# Designing a minibinder against a ferredoxin-type protein

The target is a 4Fe-4S ferredoxin-type domain-containing protein from Alteromonadales.

Target sequence: MTEQKVFVFRQENCVGCEACTVACQAGRQANEFVTVRDISQGEKTNHLGKQVAVFLSQSCHHCEEPICVEKCPVGAMVKRDDGIVHIDETLCVGCGACRMVCPYDAPKLDAKRGILSKCDMCKDRLDVGDKPFCVTGCPVQVLDVMDQSEALNLPGASLNGDGYEDLGTGPTTVFIKLRV

Starting binder sequence: QRHRHRHRHSRAYRRVFRVVLEAAMGGPMGEYGYDEEYAEGVAERMAEKLSEEKVEEVMEKTVEKMVEEGLSEEEAREEVEDVFEDLRERLRQQ

In silico complex, binder last:
Amino acid sequence: MTEQKVFVFRQENCVGCEACTVACQAGRQANEFVTVRDISQGEKTNHLGKQVAVFLSQSCHHCEEPICVEKCPVGAMVKRDDGIVHIDETLCVGCGACRMVCPYDAPKLDAKRGILSKCDMCKDRLDVGDKPFCVTGCPVQVLDVMDQSEALNLPGASLNGDGYEDLGTGPTTVFIKLRV
Amino acid sequence: QRHRHRHRHSRAYRRVFRVVLEAAMGGPMGEYGYDEEYAEGVAERMAEKLSEEKVEEVMEKTVEKMVEEGLSEEEAREEVEDVFEDLRERLRQQ
């Protein structure tokens, strides 16, 4: 049985530079101007009582119970045995059901192609031993992909993040709460 | 009487395209910014990509929703069948 692949995000070390967004877009390039990994900014109070910026790099969370798979009327949304959720573009008709039901707004409309686009964890790269473009493109090395058990054994591992919550689908991203 | 191709955007065709999309997405297309031209594209891709069995399932669900909106079953079935016959003919001519 293949184990669930998960993103690992060392949120405390993220500086909000958007290199992950650019690397993802460039690597997926050519026929797509849709952004499927993006940075949001929030604030939190640090241990000294001061408001500081916090950044969240976010894509599809490849959920344990992906409602997007359940609601796709044509079977184009697929969760692999290793937990990666992706869209079979040969079947996708662009209806947008997945976009309407995803609480993270992860599927994006590609109106030029008439389909939905979403982070697929760069599955074709992972399958040949490479890392996702967002991982290799991060200059501060705060993103990775690994098996779920390995991620949850990392020091500081959490399923909670700043500006992030489980919205009922079992999102699998593992946050590292320790600054390293 | 007007030619079917010149009536591609007729009220009946636009209704079928809207209902097809709304049945697939599970909600009202206007609230999500889709228009009737986009809905036509979705129906075209369904006719192109889906098996005949799956297209029949889509057509039946569309008829059901059109009846819920007030058409008779005979009227709804005729309109849906006309639209999908037209879509299939366009694909054969490619």
């Amino acid at each position: 049985m293949t184990e669930q692949k998960v993103f690992v995000f060392r949120q405390e070390n993220c500086v909000g530079c958007e290199a992950c967004t650019v690397a993802c877009q460039a690597g997926r390039q050519a026929n797509e101007f849709v952004t499927v990994r993006d940075i949001s900014q929030g604030e939190k109070t640090n241990h000294l009582g001061k408001q500081v910026a916090v950044f969240l790099s976010q894509s599809c969370h490849h959920c344990e119970e992906p409602i997007c798979v359940e609601k796709c009327p044509v079977g184009a949304m697929v969760k692999r045995d290793d937990g990666i959720v992706h869209i079979d573009e040969t079947l996708c008709v662009g209806c947008g059901a997945c976009r309407m039901v995803c609480p993270y707004d992860a599927p994006k409309l590609d109106a030029k192609r008439g389909i939905l686009s979403k982070c697929d964890m760069c599955k074709d790269r992972l399958d040949v031993g490479d890392k996702p473009f967002c991982v290799t493109g991060c200059p501060v090395q705060v993103l990775d992909v690994m098996d779920q058990s390995e991620a949850l054994n990392l020091p500081g591992a959490s399923l909670n993040g700043d500006g992030y919550e489980d919205l009922g689908t079992g999102p699998t991203t593992v946050f590292i709460k320790l600054r390293v | 009487q007007r030619h079917r191709h010149r009536h591609r955007h007729s009220r009946a065709y636009r209704r079928v395209f809207r209902v097809v999309l709304e049945a697939a997405m599970g909600g009202p297309m206007g609230e999500y910014g889709y228009d009737e031209e986009y809905a036509e594209g979705v129906a075209e891709r369904m006719a192109e990509k889906l098996s005949e069995e799956k297209v029949e399932e889509v057509m039946e669900k569309t008829v059901e929703k059109m009846v819920e909106e007030g058409l008779s079953e005979e009227e709804a079935r005729e309109e849906v069948e006309d639209v999908f016959e037209d879509l299939r003919e366009r694909l054969r001519q490619q």

All structures and mutation effects here are inferred from a prediction model and its scoring, not measured.

## Variant 1: positions 21, 25 and 26

Changing the binder from L to A at position 21, M to F at 25 and G to F at 26 is predicted to destabilize the complex severely. Originally, L21 and M25 in helix 1 rest against target C95 and M100 respectively, while loop residue G26 grazes M100. The variant has no reliable binding geometry, perhaps because it removes packing in one place and adds rigid bulk nearby.

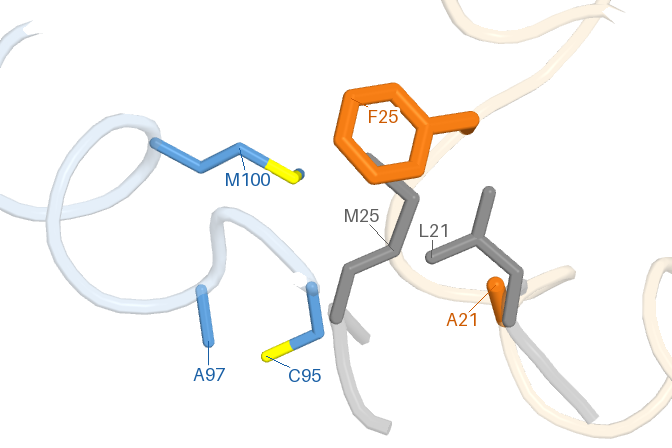
M to F at 25 and L to A at 21, overlaid on the earlier pose, with old side chains gray, new ones orange, and target C95, A97 and M100 blue. The close-ups each come from a single predicted structure, whose polar contacts are dashed; only those that persist from model to model count as bonds in the text.

## Variant 2: positions 38 and 46

Y to N at position 38 with M to Q at 46 is predicted to diminish binding sharply. In helix 2 of the current lead, Y38 hydrogen-bonds to the target's G94 backbone and lies against G94 and L109, while binder M46 meets target V93. Small or polar amides are probably poor substitutes on this nonpolar surface, and the model cannot place the variant confidently.

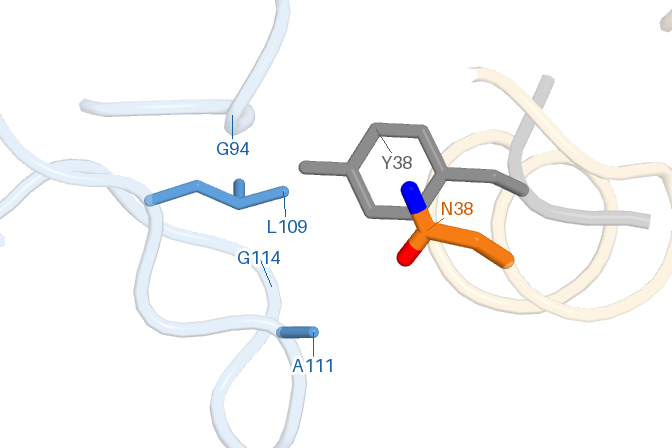
Y to N at 38, overlaid on the earlier pose near target G94 and L109.

## Variant 3: positions 27, 32 and 45

G to I at position 27, Y to M at 32 and R to S at 45 are together predicted to be highly damaging. The binder's G27 and Y32 lie in a loop beside target M100. Its R45, in helix 2, packs against target V93 and G114 and hydrogen-bonds to both backbones. Serine seems too short for that bridge, though the new contacts are uncertain.

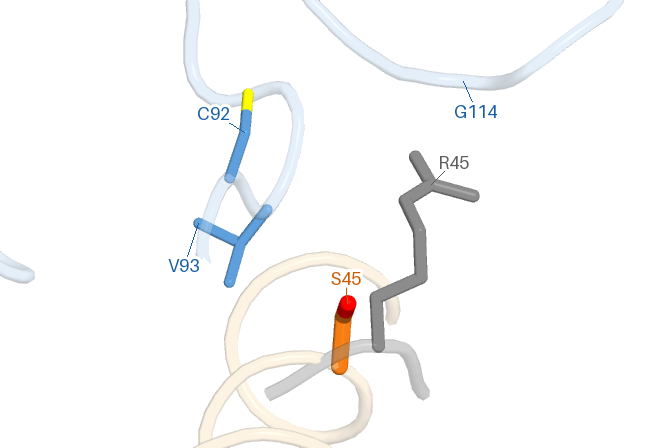
R to S at 45, with target C92, V93 and G114.

## Variant 4: positions 25 and 50

With M to A at position 25 and L to F at 50, the design is far inferior by the score. Alanine probably cannot reach target M100 as methionine does, and a rigid ring may fit poorly where the binder's loop residue L50 meets target V74. No dependable pose emerges to check either idea.

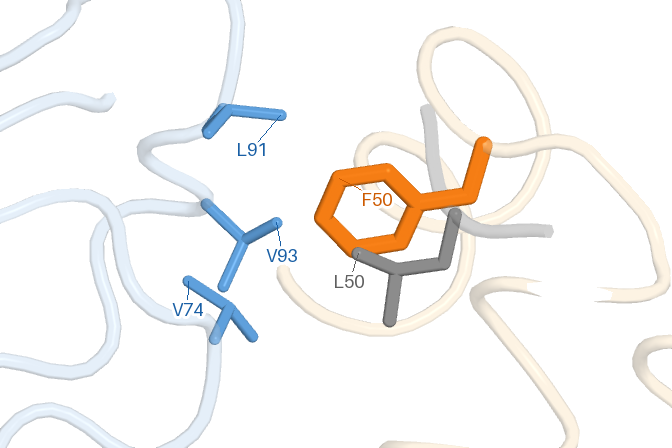
L to F at 50, beside target V74, L91 and V93.

## Variant 5: positions 42 and 45

V to A at position 42 plus R to E at 45 is predicted to destabilize the complex greatly. Binder V42, in helix 2, covers target V93 and C95, and alanine offers less surface. Glutamate cannot donate hydrogen bonds to backbone carbonyls as arginine can. Either loss could explain why the variant finds no clear position.

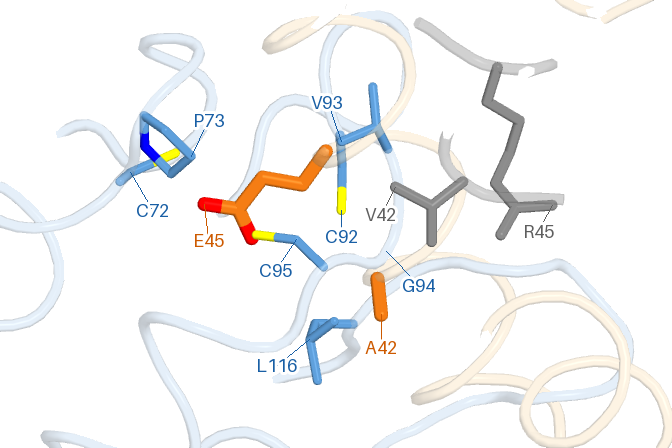
R to E at 45 and V to A at 42, superimposed on the earlier pose near target V93, G94 and C95.

## Variant 6: positions 24 and 51

A to M at position 24 with S to P at 51 is predicted to boost binding. Where A24 in helix 1 touches only target C95, the longer methionine also reaches P73 and V93. Binder L50 gains contact with target V93 as binder M46 loses it.

Wider hydrophobic coverage is a plausible cause. Position 51 has no steady target contact before or after, but proline may stiffen its loop, so the credit cannot be divided. Both mutations carry forward into the current lead.

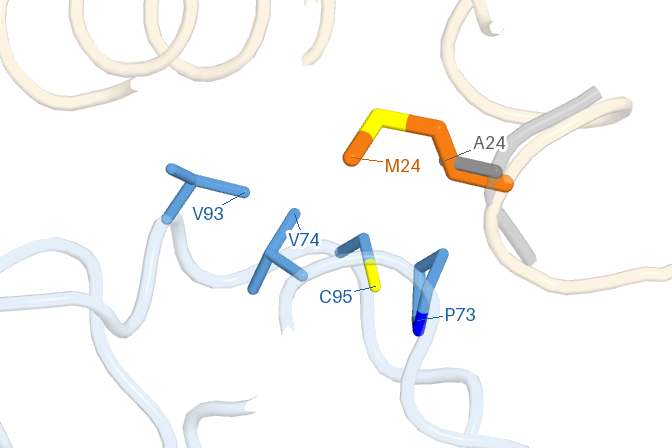
A to M at 24, among target P73, V74, V93 and C95.

## Variant 7: positions 45 and 49

R to P at position 45 and K to V at 49 are predicted to diminish binding drastically. Binder K49, one helical turn from R45, hydrogen-bonds to the target backbone at E89 and C92 and leans on T90. Neither new side chain can donate a hydrogen bond, and proline may also kink helix 2. The variant's placement is unresolved.

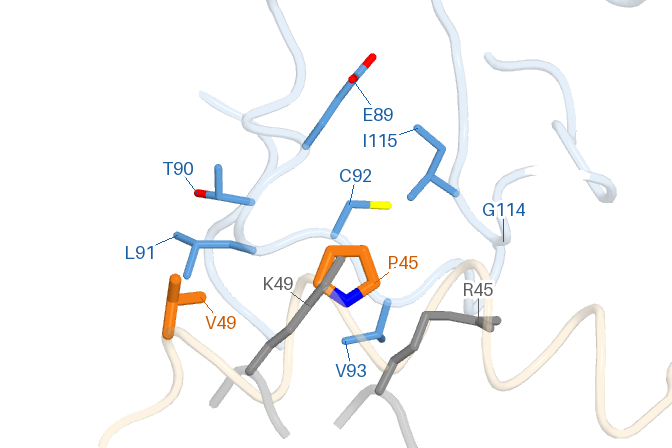
K to V at 49 and R to P at 45, overlaid on the earlier pose with target E89, C92, V93 and G114.

## Variant 8: positions 25, 34 and 42

Combining M to F at position 25, Y to W at 34 and V to N at 42 is predicted to be very damaging. In the current lead, M25 meets target A97 and M100, loop residue Y34 meets target L109, and V42 covers target V93 and C95. No trustworthy complex is modelled; larger rings may crowd the surface while asparagine puts a polar group in a nonpolar spot.

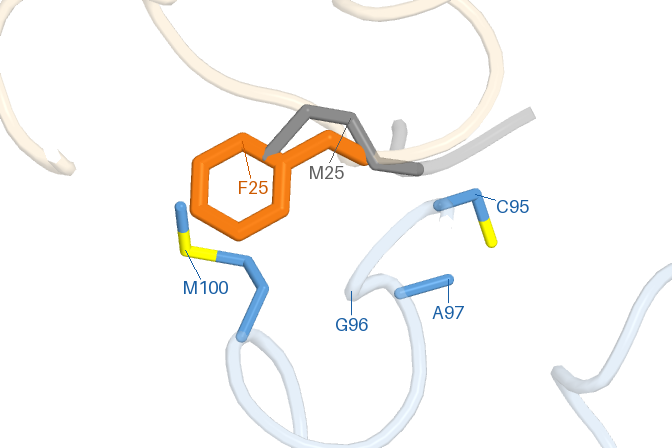
M to F at 25, near target C95, G96, A97 and M100.

## Variant 9: positions 42 and 45

V to I at position 42 and R to K at 45 leave the design far inferior by the score. Both preserve chemical character, yet a confident pose is lost. Isoleucine's extra carbon may not fit against target V93 and C95, or lysine's single amino group may fail to bridge the target's V93 and G114 backbones.

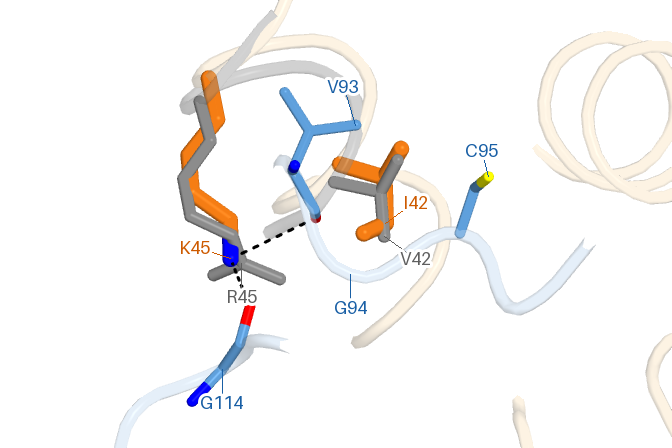
R to K at 45 and V to I at 42, with target V93, C95 and G114.

## Variant 10: positions 42 and 45

V to Y at position 42 alongside R to S at 45 is predicted to destabilize the complex strongly. Tyrosine may overfill the space valine occupies on target V93 and C95, and serine lacks arginine's reach toward target G114. The new contacts cannot be assigned reliably.

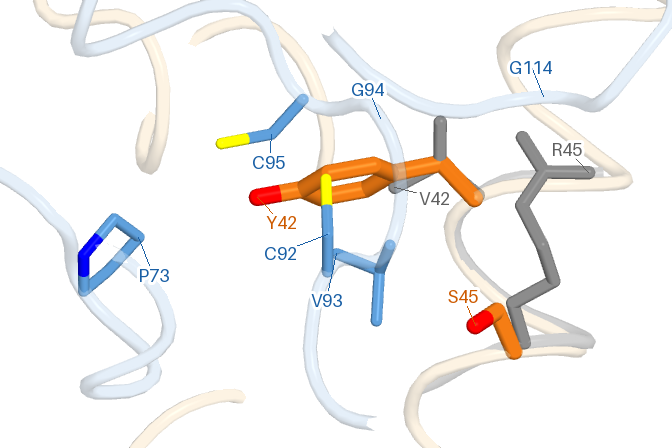
V to Y at 42 and R to S at 45, superimposed on the earlier pose near target V93, C95 and G114.

## Variant 11: positions 32, 34 and 38

Y to N at position 32, with Y to F at both 34 and 38, is predicted to diminish binding greatly. Binder N32 still touches target M100, but F34 loses steady contact with target L109. Binder F38 keeps L109 while losing both its packing and its hydrogen bond at target G94. This suggests that the Y38 hydroxyl matters, although the other mutations may contribute.

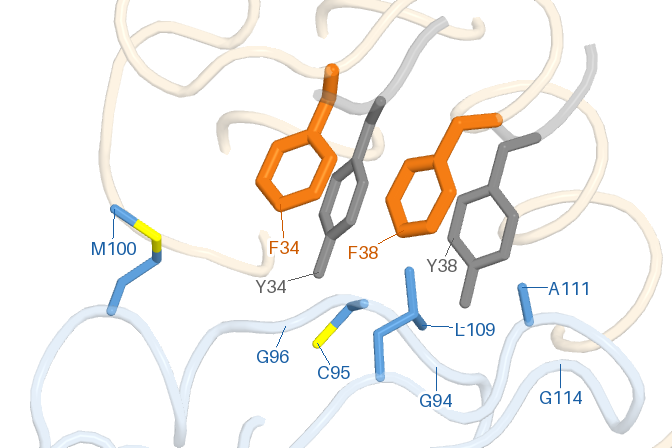
Y to F at 38 and 34, with target G94, M100 and L109.

## Variant 12: positions 19, 20 and 50

V to S at position 19, V to A at 20 and L to N at 50 are jointly predicted to be advantageous. Binder N50 keeps leucine's contact with target V74, gives up V93 and adds a hydrogen bond to the L91 backbone. Binder M24 also loses V93, while positions 19 and 20 in helix 1 make no steady contact before or after. The new bond may outweigh the lost packing, but it is not tested alone. All three mutations join the current lead.

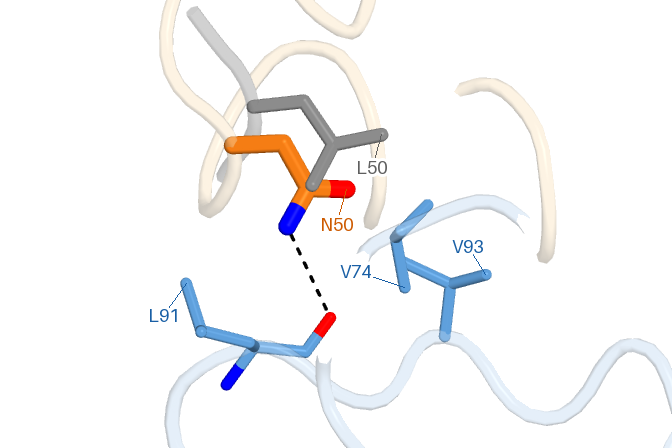
L to N at 50, beside target V74, L91 and V93.

## Variant 13: positions 21 and 24

L to A at position 21 with M to F at 24 is predicted to be severely damaging. Binder F24 retains methionine's contacts with target P73 and C95, and binder M46 gains target V74, but A21 no longer holds C95. Lost leucine packing is the simplest reading, consistent with variant 1, though the ring may also cost something.

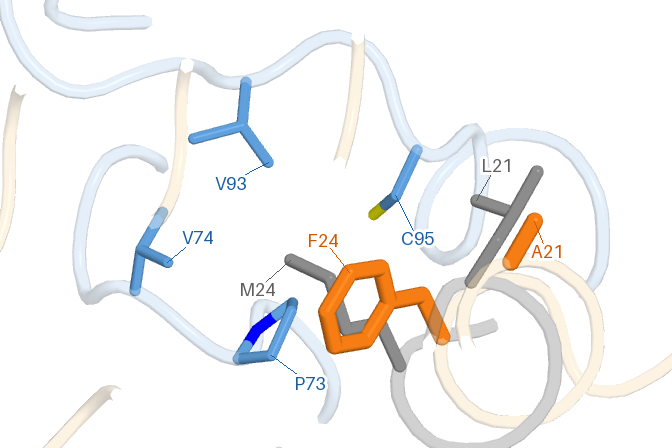
M to F at 24 and L to A at 21, near target P73 and C95.

## Variant 14: positions 24 and 25

M to F at both positions 24 and 25 makes the design much inferior by the score. In the current lead, M24 lies on target P73 and C95, and M25 on target M100. Adjacent rings may be unable to follow this surface as flexible methionines do, and the model settles on no convincing arrangement.

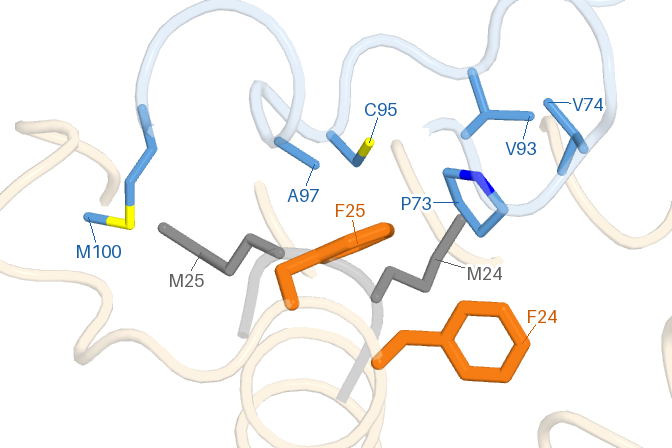
M to F at 25 and 24, with target P73, C95 and M100.

## Variant 15: positions 17 and 50

F to L at position 17 plus N to H at 50 is predicted to stabilize the complex. Histidine preserves the contact with target V74 and the hydrogen bond to the L91 backbone, and now packs against L91 too. Binder Y38 picks up target L109 and binder M46 gains target V74 and V93, while M25 loosens from target M100.

A polar ring may suit this site by supplying both bonding and packing. Position 17 in helix 1 has no steady contact either way but could act indirectly. Both mutations enter the current lead.

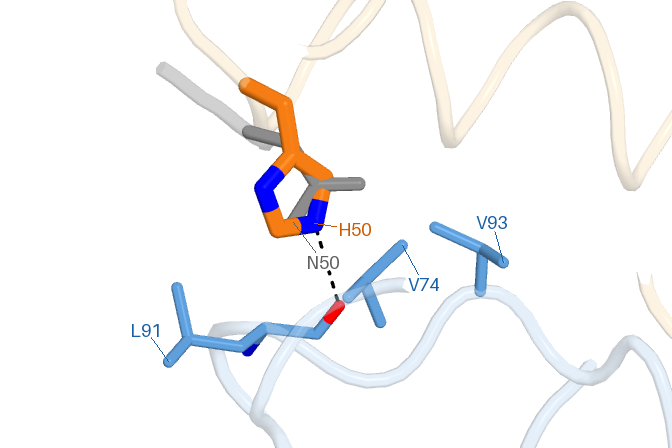
N to H at 50, beside target V74, L91 and V93.

## Variant 16: positions 25, 42 and 49

M to S at position 25, V to L at 42 and K to F at 49 are predicted to diminish binding steeply. Binder M25 now only brushes the target, so suspicion falls more on the others. Leucine may crowd target V93 and C95, and phenylalanine cannot reproduce lysine's bonds to target E89 and C92. The binding geometry is left uncertain.

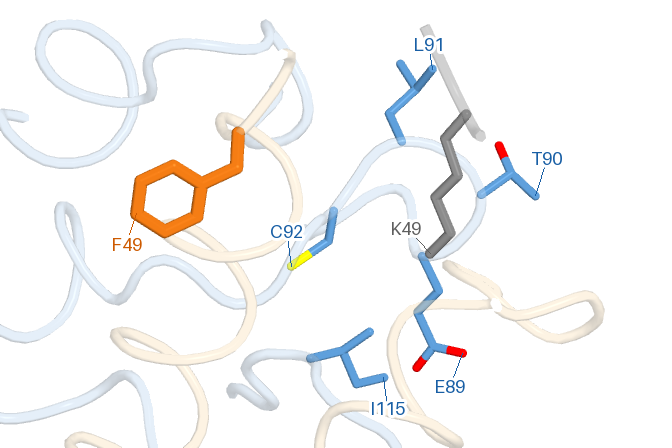
K to F at 49, overlaid on the earlier pose near target E89, T90 and C92.

## Variant 17: positions 34, 50 and 54

Together, Y to W at position 34, H to M at 50 and K to Y at 54 are predicted to destabilize the complex heavily. Methionine cannot replace histidine's bond to target L91, and tryptophan may be too large beside target L109. Binder K54, in helix 3, only skims target P73 beforehand. Without a reliable pose, the cause stays open.

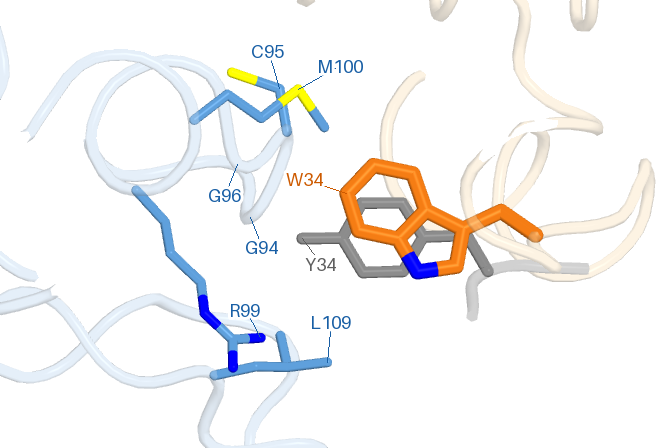
Y to W at 34, with target R99, M100 and L109.

## Variant 18: positions 32 and 45

Y to F at position 32 with R to V at 45 is predicted to be highly damaging. Phenylalanine keeps a ring that could rest on target M100, whereas valine's side chain cannot hydrogen-bond to target V93 or G114. Losing arginine is the likelier cause, though the variant cannot be positioned with confidence.

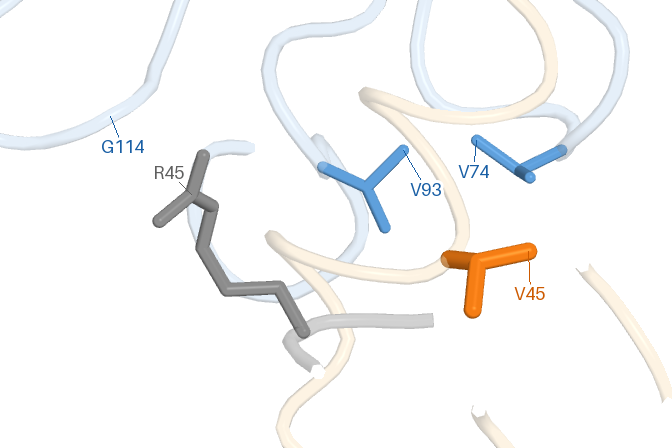
R to V at 45, superimposed on the earlier pose near target V74, V93 and G114.

## What the predictions favor

The best design is variant 15, which also carries the mutations of variants 6 and 12. It is far superior to the start by the score, and its interface is confidently modelled.

Final binder sequence: QRHRHRHRHSRAYRRVLRSALEAMMGGPMGEYGYDEEYAEGVAERMAEKHPEEKVEEVMEKTVEKMVEEGLSEEEAREEVEDVFEDLRERLRQQ

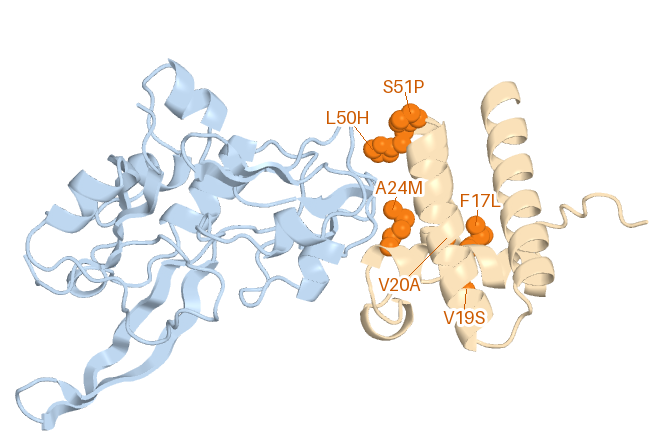
The final complex, with the target pale blue, the binder pale orange and side chains that differ from the start as orange spheres.

The predictions favor side chains that hydrogen-bond to the target's backbone: binder Y38 to G94, R45 to V93 and G114, K49 to E89 and C92, and H50 to L91. This calls for a hydroxyl-bearing ring at 38, long basic residues at 45 and 49, and a polar residue that also packs at 50.

Around these bonds, they favor closely fitted nonpolar contacts. Binder L21, a compact V42 and flexible M24 and M46 cover target P73, V74, V93 and C95, while binder Y32 and Y34 meet target M100 and L109.

They disfavor replacing R45, even with lysine, changing V42, shortening L21, removing the hydrogen-bonding groups at 38 or 49, and placing phenylalanine at 24 or 25 or tryptophan at 34. Every variant combines mutations, so each of these preferences remains an inference.